Interviewer: The target is a BIG2 domain-containing protein from Longimicrobium.

Target sequence: MQRRTRWTALLLTAAVTAGGAAACGDPLRPYPQFTINPRAVNVARGATVPVKIVLAGPNKSESWTVESGNPAVATVVQTETGATVSGASTGSTRLYVVTRTEGFGTVRDSATINVAP

Starting minibinder: SKEEFQDQLNEQMFDAREELYEIQQQNPQNQQQNEQEFQQLMQESHEEFQQLWEQIEQQPEQQQRRFFQRLFRRFRRRFRRFLRRIQQ

Predicted starting complex, target first:
């Protein structure tokens, strides 16, 4: 396919990535990338909801970590499959995830947290 | 170092993704297609990064910085053009 000149249509291949990769059938990820599901987390005050976080890509990473942008609004605790988000006060903040990778530097991503009354 | 320049690209991409998501929350049309186009832009920029490093690895750091600054400006310009298309 790199053949730009040959069977460009083959590129459309249905290479389906597990884990809801954004490019849908992006069969190659030449760099590490997080997927966070959902990317807008809605949680009631006093409640807790799970968030799935997957690091996909070509190389090994040290463990990744999560953090709340404002713990007074919502707290975030890492789990085996991602994180749990607990609503503390009505408002909005961010969930941040970060990892250090070999060869690709520091990779970060985020999601919105909305805490309902 | 290579890792320092890689971190700078990653930061630009993180900032770009944040801005895209804010815009998409206000304008939810075509989110899946827009995400695919953004993923392609990121992939192309990472490939450009790797190719550039191979070409300039032996040059002095001052020269390396100039080349990478041009790459980062190009990414930002392409991202802004992409944003204009999805907001029209």
């Amino acid at each position: 396919m790199q053949r730009r000149t040959r069977w460009t249509a083959l590129l459309l291949t249905a290479a389906v990535t597990a884990g809801g990769a954004a490019a849908c059938g992006d069969p190659l990820r030449p760099y590490p990338q997080f997927t966070i599901n959902p990317r807008a987390v809605n949680v009631a005050r006093g409640a807790t909801v799970p968030v799935k976080i997957v690091l996909a890509g070509p190389n090994k990473s040290e463990s990744w970590t999560v953090e709340s942008g404002n713990p007074a609004v919502a707290t975030v605790v890492q789990t085996e499959t991602g994180a749990t988000v607990s609503g503390a006060s009505t408002g909005s903040t961010r969930l941040y995830v970060v990892t250090r990778t070999e060869g690709f530097g520091t990779v970060r991503d985020s999601a919105t947290i909305n805490v309902a009354p | 170092s290579k890792e320092e320049f890689q971190d700078q690209l990653n930061e630009q991409m993180f900032d770009a993704r944040e801005e895209l998501y804010e815009i998409q929350q206000q304008n939810p049309q075509n989110q899946q297609q827009n995400e695919q186009e953004f993923q392609q832009l990121m992939q192309e920029s990472h490939e450009e990064f790797q190719q550039l490093w191979e070409q300039i690895e032996q040059q002095p750091e001052q020269q390396q910085r100039r080349f990478f600054q041009r790459l980062f400006r190009r990414f930002r310009r392409r991202f802004r053009r992409f944003l204009r298309r999805i907001q029209q």

All structures and outcomes here come from computation, not from experiment.

What does phenylalanine in place of the binder's Met13 do?

Designer: Predicted affinity is higher. Met13, in the first helix, has no steady contact with the target, whereas phenylalanine packs against the target's Tyr31, and the binder's Gln6 and Asn10 gain hydrogen bonds to that tyrosine. Pairing the aromatic rings probably helps secure this target loop. Phe13 enters the working design.

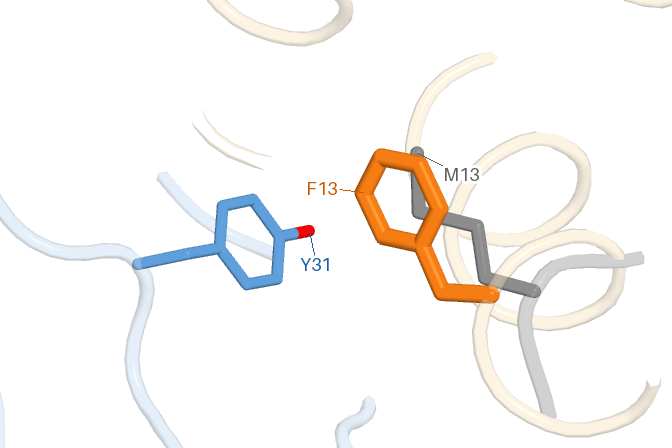
Phenylalanine (orange) in place of Met13 (gray), beside the target's Tyr31 (blue). In every panel, a dashed line is a polar contact in that particular model; the description keeps to bonds found in a majority of the models.

Interviewer: And leucine in place of Phe14, next door?

Designer: The calculation favors it, so it is carried forward. Phe14 lies across the target's Tyr96, Arg108, Asp109 and Ser110. Leucine keeps to Arg108 and Asp109, and the pose shifts. The binder's Arg17 gains a hydrogen bond to the target's Arg108 backbone, though Gln6 loses its bond to the target's Tyr31. A smaller hydrophobic side chain may let the helix settle better against these strands.

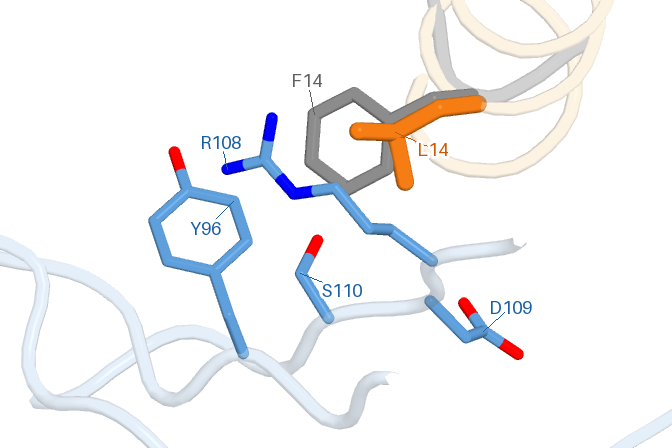
Leucine in place of Phe14, with the target's Tyr96, Arg108, Asp109 and Ser110.

Interviewer: What about glycine in place of the binder's Phe13?

Designer: Predicted affinity is much lower, and the binder can no longer be placed reliably. Glycine removes the ring that rests on the target's Tyr31 and also tends to destabilize helices. Either could contribute. Phe13 stays.

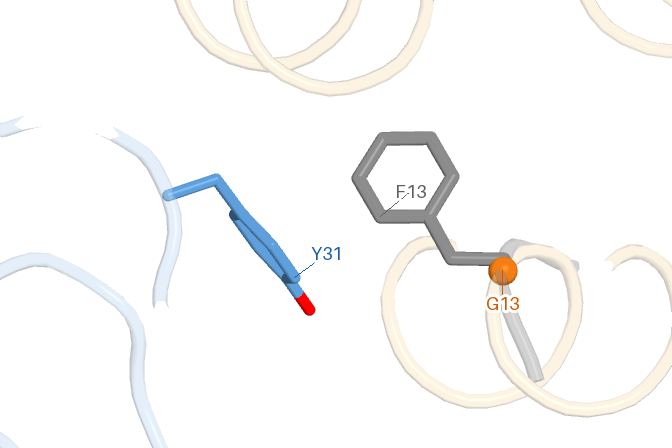
Glycine in place of Phe13, near the target's Tyr31.

Interviewer: How does phenylalanine fare in place of the binder's Gln6?

Designer: It is strongly disfavored by the calculation, with no dependable binding mode. Gln6, early in the first helix, lies against the target's Phe104 and hydrogen bonds to its backbone. A phenyl ring cannot make that bond and may be too bulky beside this loop, so glutamine remains.

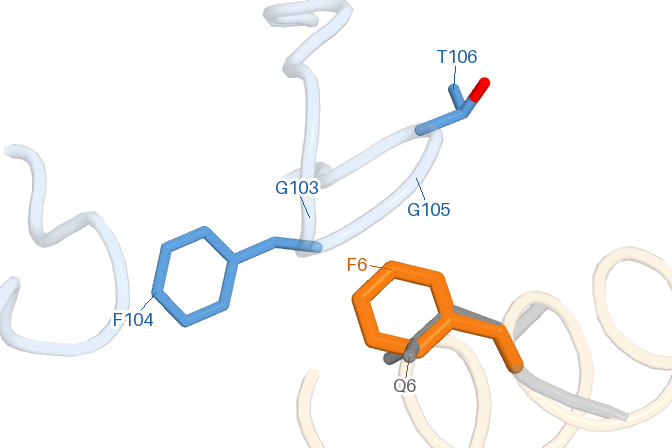
Phenylalanine in place of Gln6, with the target's Gly103, Phe104, Gly105 and Thr106.

Interviewer: In the second helix, what comes of tyrosine in place of Gln39?

Designer: Much lower predicted affinity, so it is set aside. Like glutamine, tyrosine hydrogen bonds to the backbone of the target's Tyr31 and packs on its Gln33, and it adds packing on Tyr31. But the pose shifts, and the binder's Gln6 loses its bond to the target's Phe104 backbone. Accommodating the rigid ring may cost more elsewhere than it gains locally.

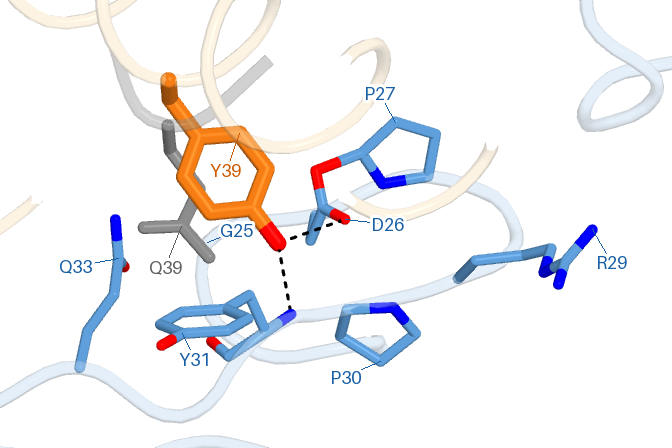
Tyrosine in place of Gln39, with the target's Arg29, Pro30, Tyr31 and Gln33.

Interviewer: What happens with leucine in place of the binder's Arg17?

Designer: The calculation strongly disfavors it and finds no convincing arrangement of the complex. Arg17, in the first helix, forms a salt bridge with the target's Asp109 and a hydrogen bond to the Arg108 backbone. Leucine's side chain can do neither, which suggests that the charged tip matters. Arginine is kept.

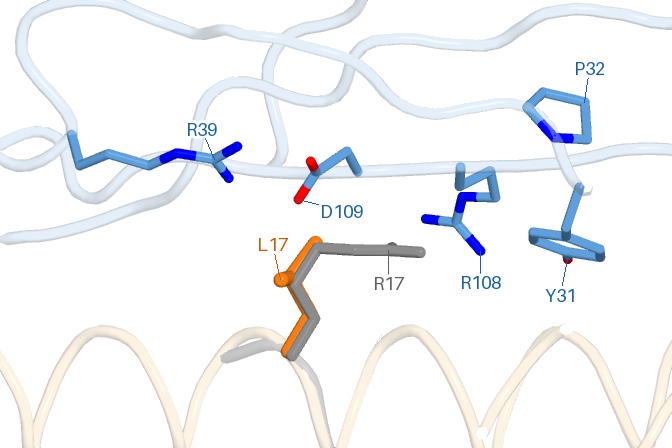
Leucine in place of Arg17, with the target's Arg39, Arg108 and Asp109.

Interviewer: And glutamine in place of the binder's Glu54?

Designer: Predicted affinity is far lower, so Glu54 stays. Neither residue at this second-helix position touches the target steadily. The pose moves, and the binder's Gln43 loses a hydrogen bond to the target's Tyr31 backbone, but the contacts do not explain so large an effect.

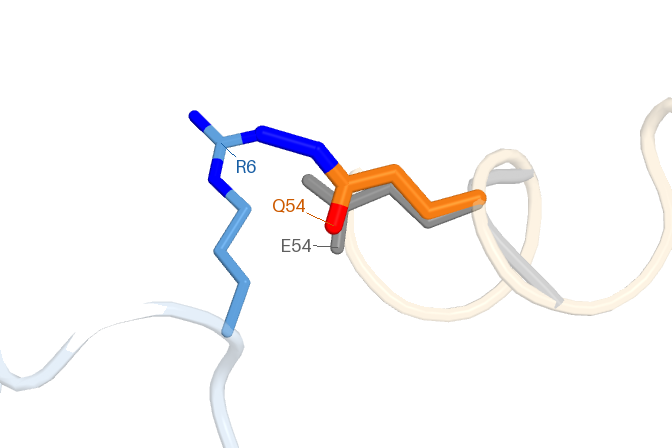
Glutamine in place of Glu54, with the target's Arg6.

Interviewer: Back in the first helix, what does aspartate do in place of Tyr21?

Designer: It is favored by the calculation and joins the working design. Tyr21 packs on and hydrogen bonds to the target's Arg39, while aspartate forms a salt bridge with the target's Arg94. As the pose shifts, the binder's Glu18 gains a hydrogen bond to the target's Tyr96. The binder's Glu11 and Arg17 lose their bonds to the target's Arg108, as does Gln6 to the Phe104 backbone. A negative charge in this arginine-rich patch seems to outweigh those losses.

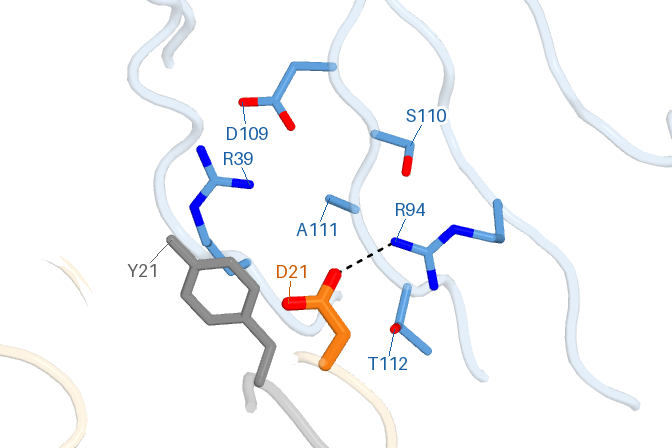
Aspartate in place of Tyr21, with the target's Arg39, Arg94, Ser110 and Thr112.

Interviewer: What about leucine in place of the binder's Asp7?

Designer: Predicted affinity is about the same. Asp7, in the first helix, hydrogen bonds to the backbone of the target's Thr106, whereas leucine packs against Gly105 and Thr106. The new packing may offset the lost bond. The working design retains aspartate.

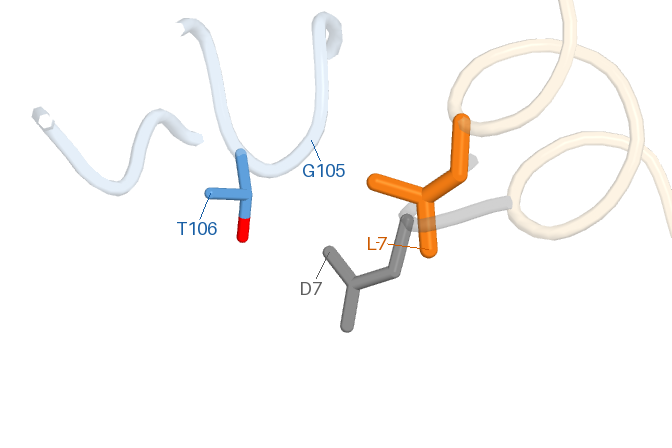
Leucine in place of Asp7, with the target's Gly105 and Thr106.

Interviewer: And aspartate in place of the binder's Glu3?

Designer: The calculation has no real preference, and Glu3 stays. Near the start of the first helix, it only grazes the target's Thr101 and Gly105. The shorter aspartate makes no lasting contact and the pose shifts, but there is apparently little to lose here.

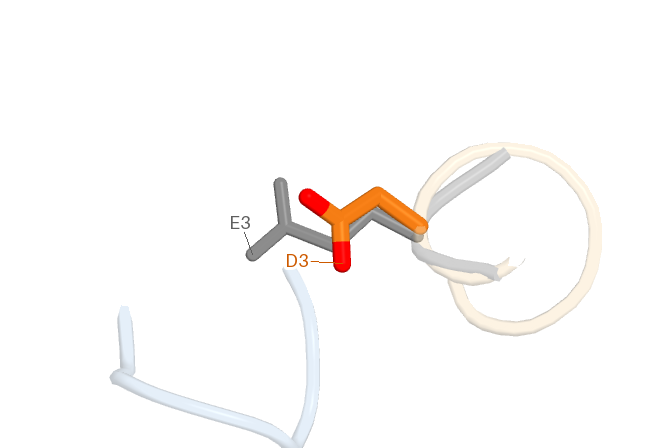
Aspartate in place of Glu3, with no target residue near enough to show.

Interviewer: How does leucine do in place of the binder's Gln39?

Designer: It leaves predicted affinity essentially unchanged and is not adopted. Both side chains pack on the target's Gln33. The pose shifts, and this position's backbone hydrogen bond moves from the target's Gln33 to its Tyr31, while the binder's Asn10 loses its bond to Tyr31. Glutamine's amide seems dispensable, and leucine may fit more easily than tyrosine's ring.

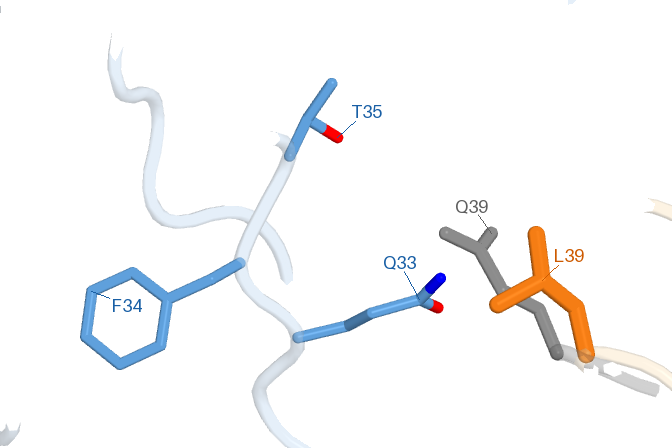
Leucine in place of Gln39, with the target's Gln33, Phe34 and Thr35.

Interviewer: What follows from glutamine in place of the binder's Asn27?

Designer: No appreciable change in predicted affinity. The position is in a loop, and neither amide makes steady contact with the target, so the extra length presumably goes unused. Asn27 remains.

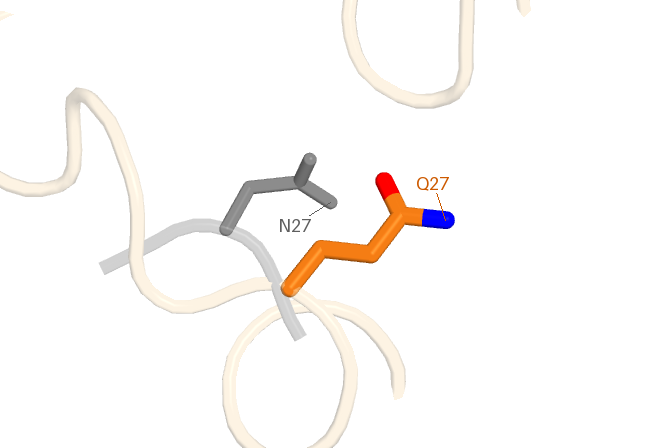
Glutamine in place of Asn27, with no target residue close by.

Interviewer: And lysine in place of the binder's Met42?

Designer: Predicted affinity is higher, and the mutation is kept. Met42, in the second helix, only brushes the target's Gln33, whereas lysine hydrogen bonds to it. The binder's Glu35 stops packing on the target's Arg39, but a long hydrogen-bond donor appears to suit this polar spot better than a thioether.

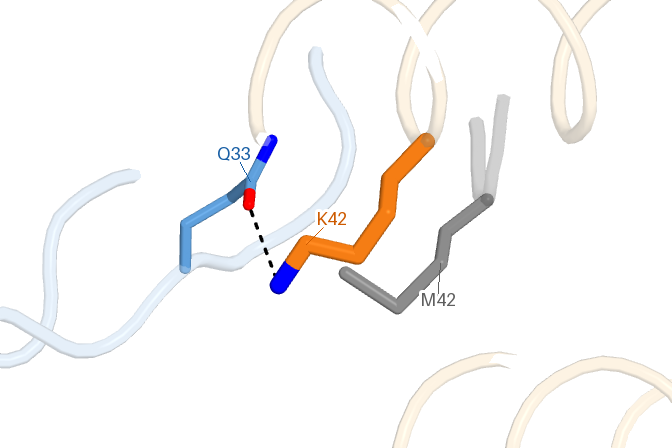
Lysine in place of Met42, with the target's Gln33.

Interviewer: What does arginine do in place of the binder's Asp21?

Designer: The calculation disfavors it heavily and yields no trustworthy pose. Aspartate packs against the target's Arg94 and pairs with its charge. Reversing that charge removes the salt bridge and probably brings repulsion from the target's Arg94 and Arg39. This fits aspartate's advantage over neutral tyrosine, and Asp21 stays.

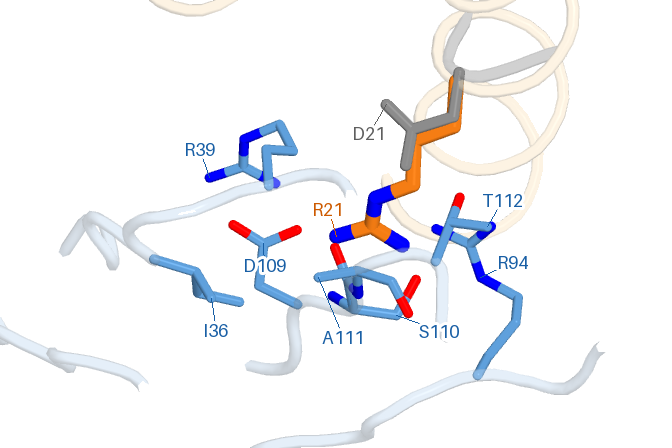
Arginine in place of Asp21, with the target's Arg39, Arg94 and Asp109.

Interviewer: What about tyrosine in place of the binder's Arg17?

Designer: Predicted affinity is much lower. Arg17 now lies against the target's Arg39, despite their like charges, while bridging to Asp109. Tyrosine avoids that repulsion and hydrogen bonds to the target's Arg39, but the salt bridge goes and the pose shifts. Leucine cannot form that bridge either, so pairing with Asp109 is the likely reason arginine does better. It is retained.

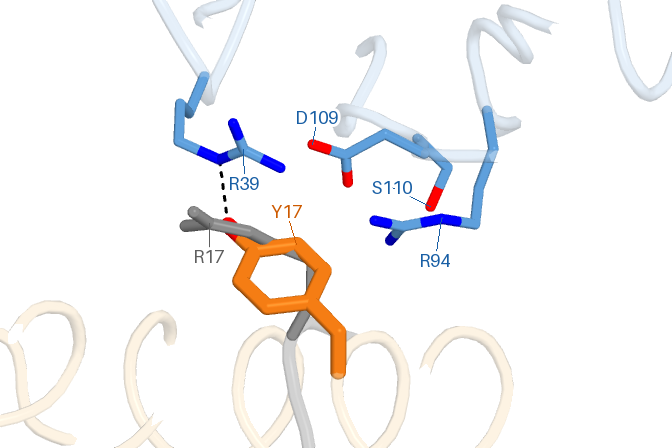
Tyrosine in place of Arg17, with the target's Arg39, Arg94, Asp109 and Ser110.

Interviewer: And arginine in place of the binder's Gln39?

Designer: It is neither favored nor disfavored, so glutamine remains. Arginine preserves the contacts with the target's Gln33 and adds hydrogen bonds to Thr35 and the Phe34 backbone. In the shifted pose, the target's Arg39 forms a salt bridge with the binder's Asp21 and loses one with its Glu35. The added bonds bring no net predicted gain, perhaps because they merely replace bonds to water.

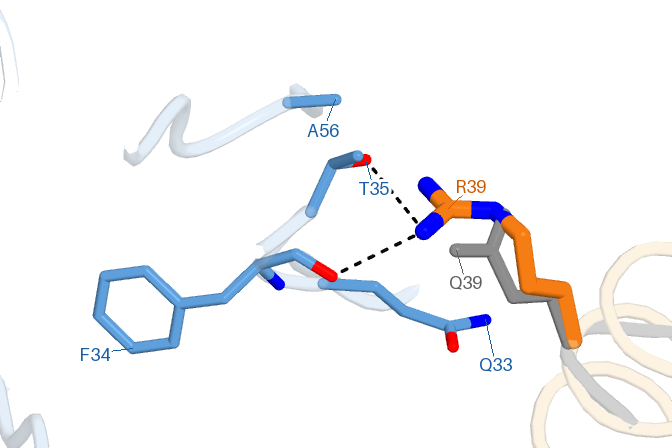
Arginine in place of Gln39, with the target's Gln33, Phe34 and Thr35.

Interviewer: What comes of glutamine in place of the binder's Glu57?

Designer: Predicted affinity holds about level, and Glu57 stays. Neither residue at this loop position contacts the target steadily. The binder's Gln39 gains a hydrogen bond to the target's Phe34 backbone, without evident benefit.

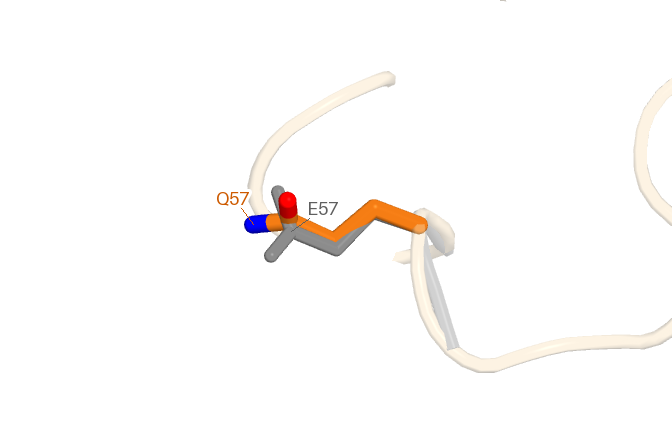
Glutamine in place of Glu57, with no target residue in view.

Interviewer: Which design is best overall?

Designer: The one carrying Phe13, Leu14, Asp21 and Lys42. Its predicted affinity is much higher than the starting design's, and its interface is modelled with confidence.

Final sequence: SKEEFQDQLNEQFLDAREELDEIQQQNPQNQQQNEQEFQQLKQESHEEFQQLWEQIEQQPEQQQRRFFQRLFRRFRRRFRRFLRRIQQ

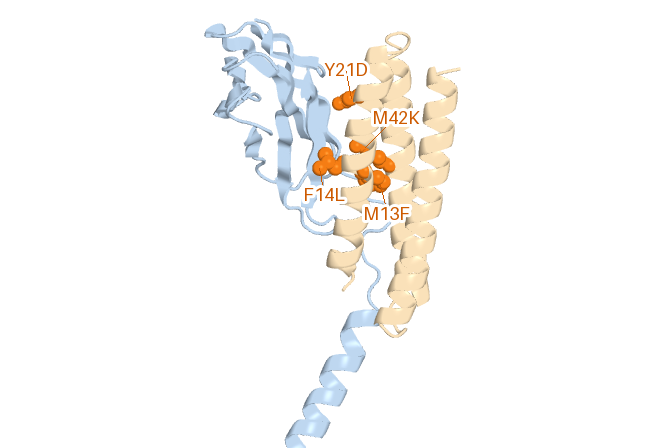
The final complex, with the target in pale blue, the binder in pale orange and the mutated side chains as orange spheres.

Interviewer: So what does this target want from a binder?

Designer: Along the binder's first helix, the predictions favor an aromatic ring at position 13 against the target's Tyr31, and leucine over phenylalanine at 14, against Tyr96, Arg108 and Asp109. They favor arginine at 17, paired with the target's Asp109, and a negative charge at 21, paired with its Arg94. The binder's Gln6 rests on the target's Phe104, while Asn10 hydrogen bonds to the target's Tyr31 and to its backbone at Phe104 and Thr106.

In the second helix, they favor a long donor such as lysine at 42, reaching the target's Gln33. The binder's Gln43 and His46 also contact the target's Tyr31, and Glu35 pairs with its Arg39, though these positions are untested. Binder position 39 accepts glutamine, leucine or arginine, and positions 3, 7, 27 and 57 tolerate the mutations tried.

The calculation argues against phenylalanine at 6, glycine at 13, uncharged replacements at 17, a positive charge at 21 and tyrosine at 39. It also disfavors glutamine at 54, for reasons the contacts leave unclear.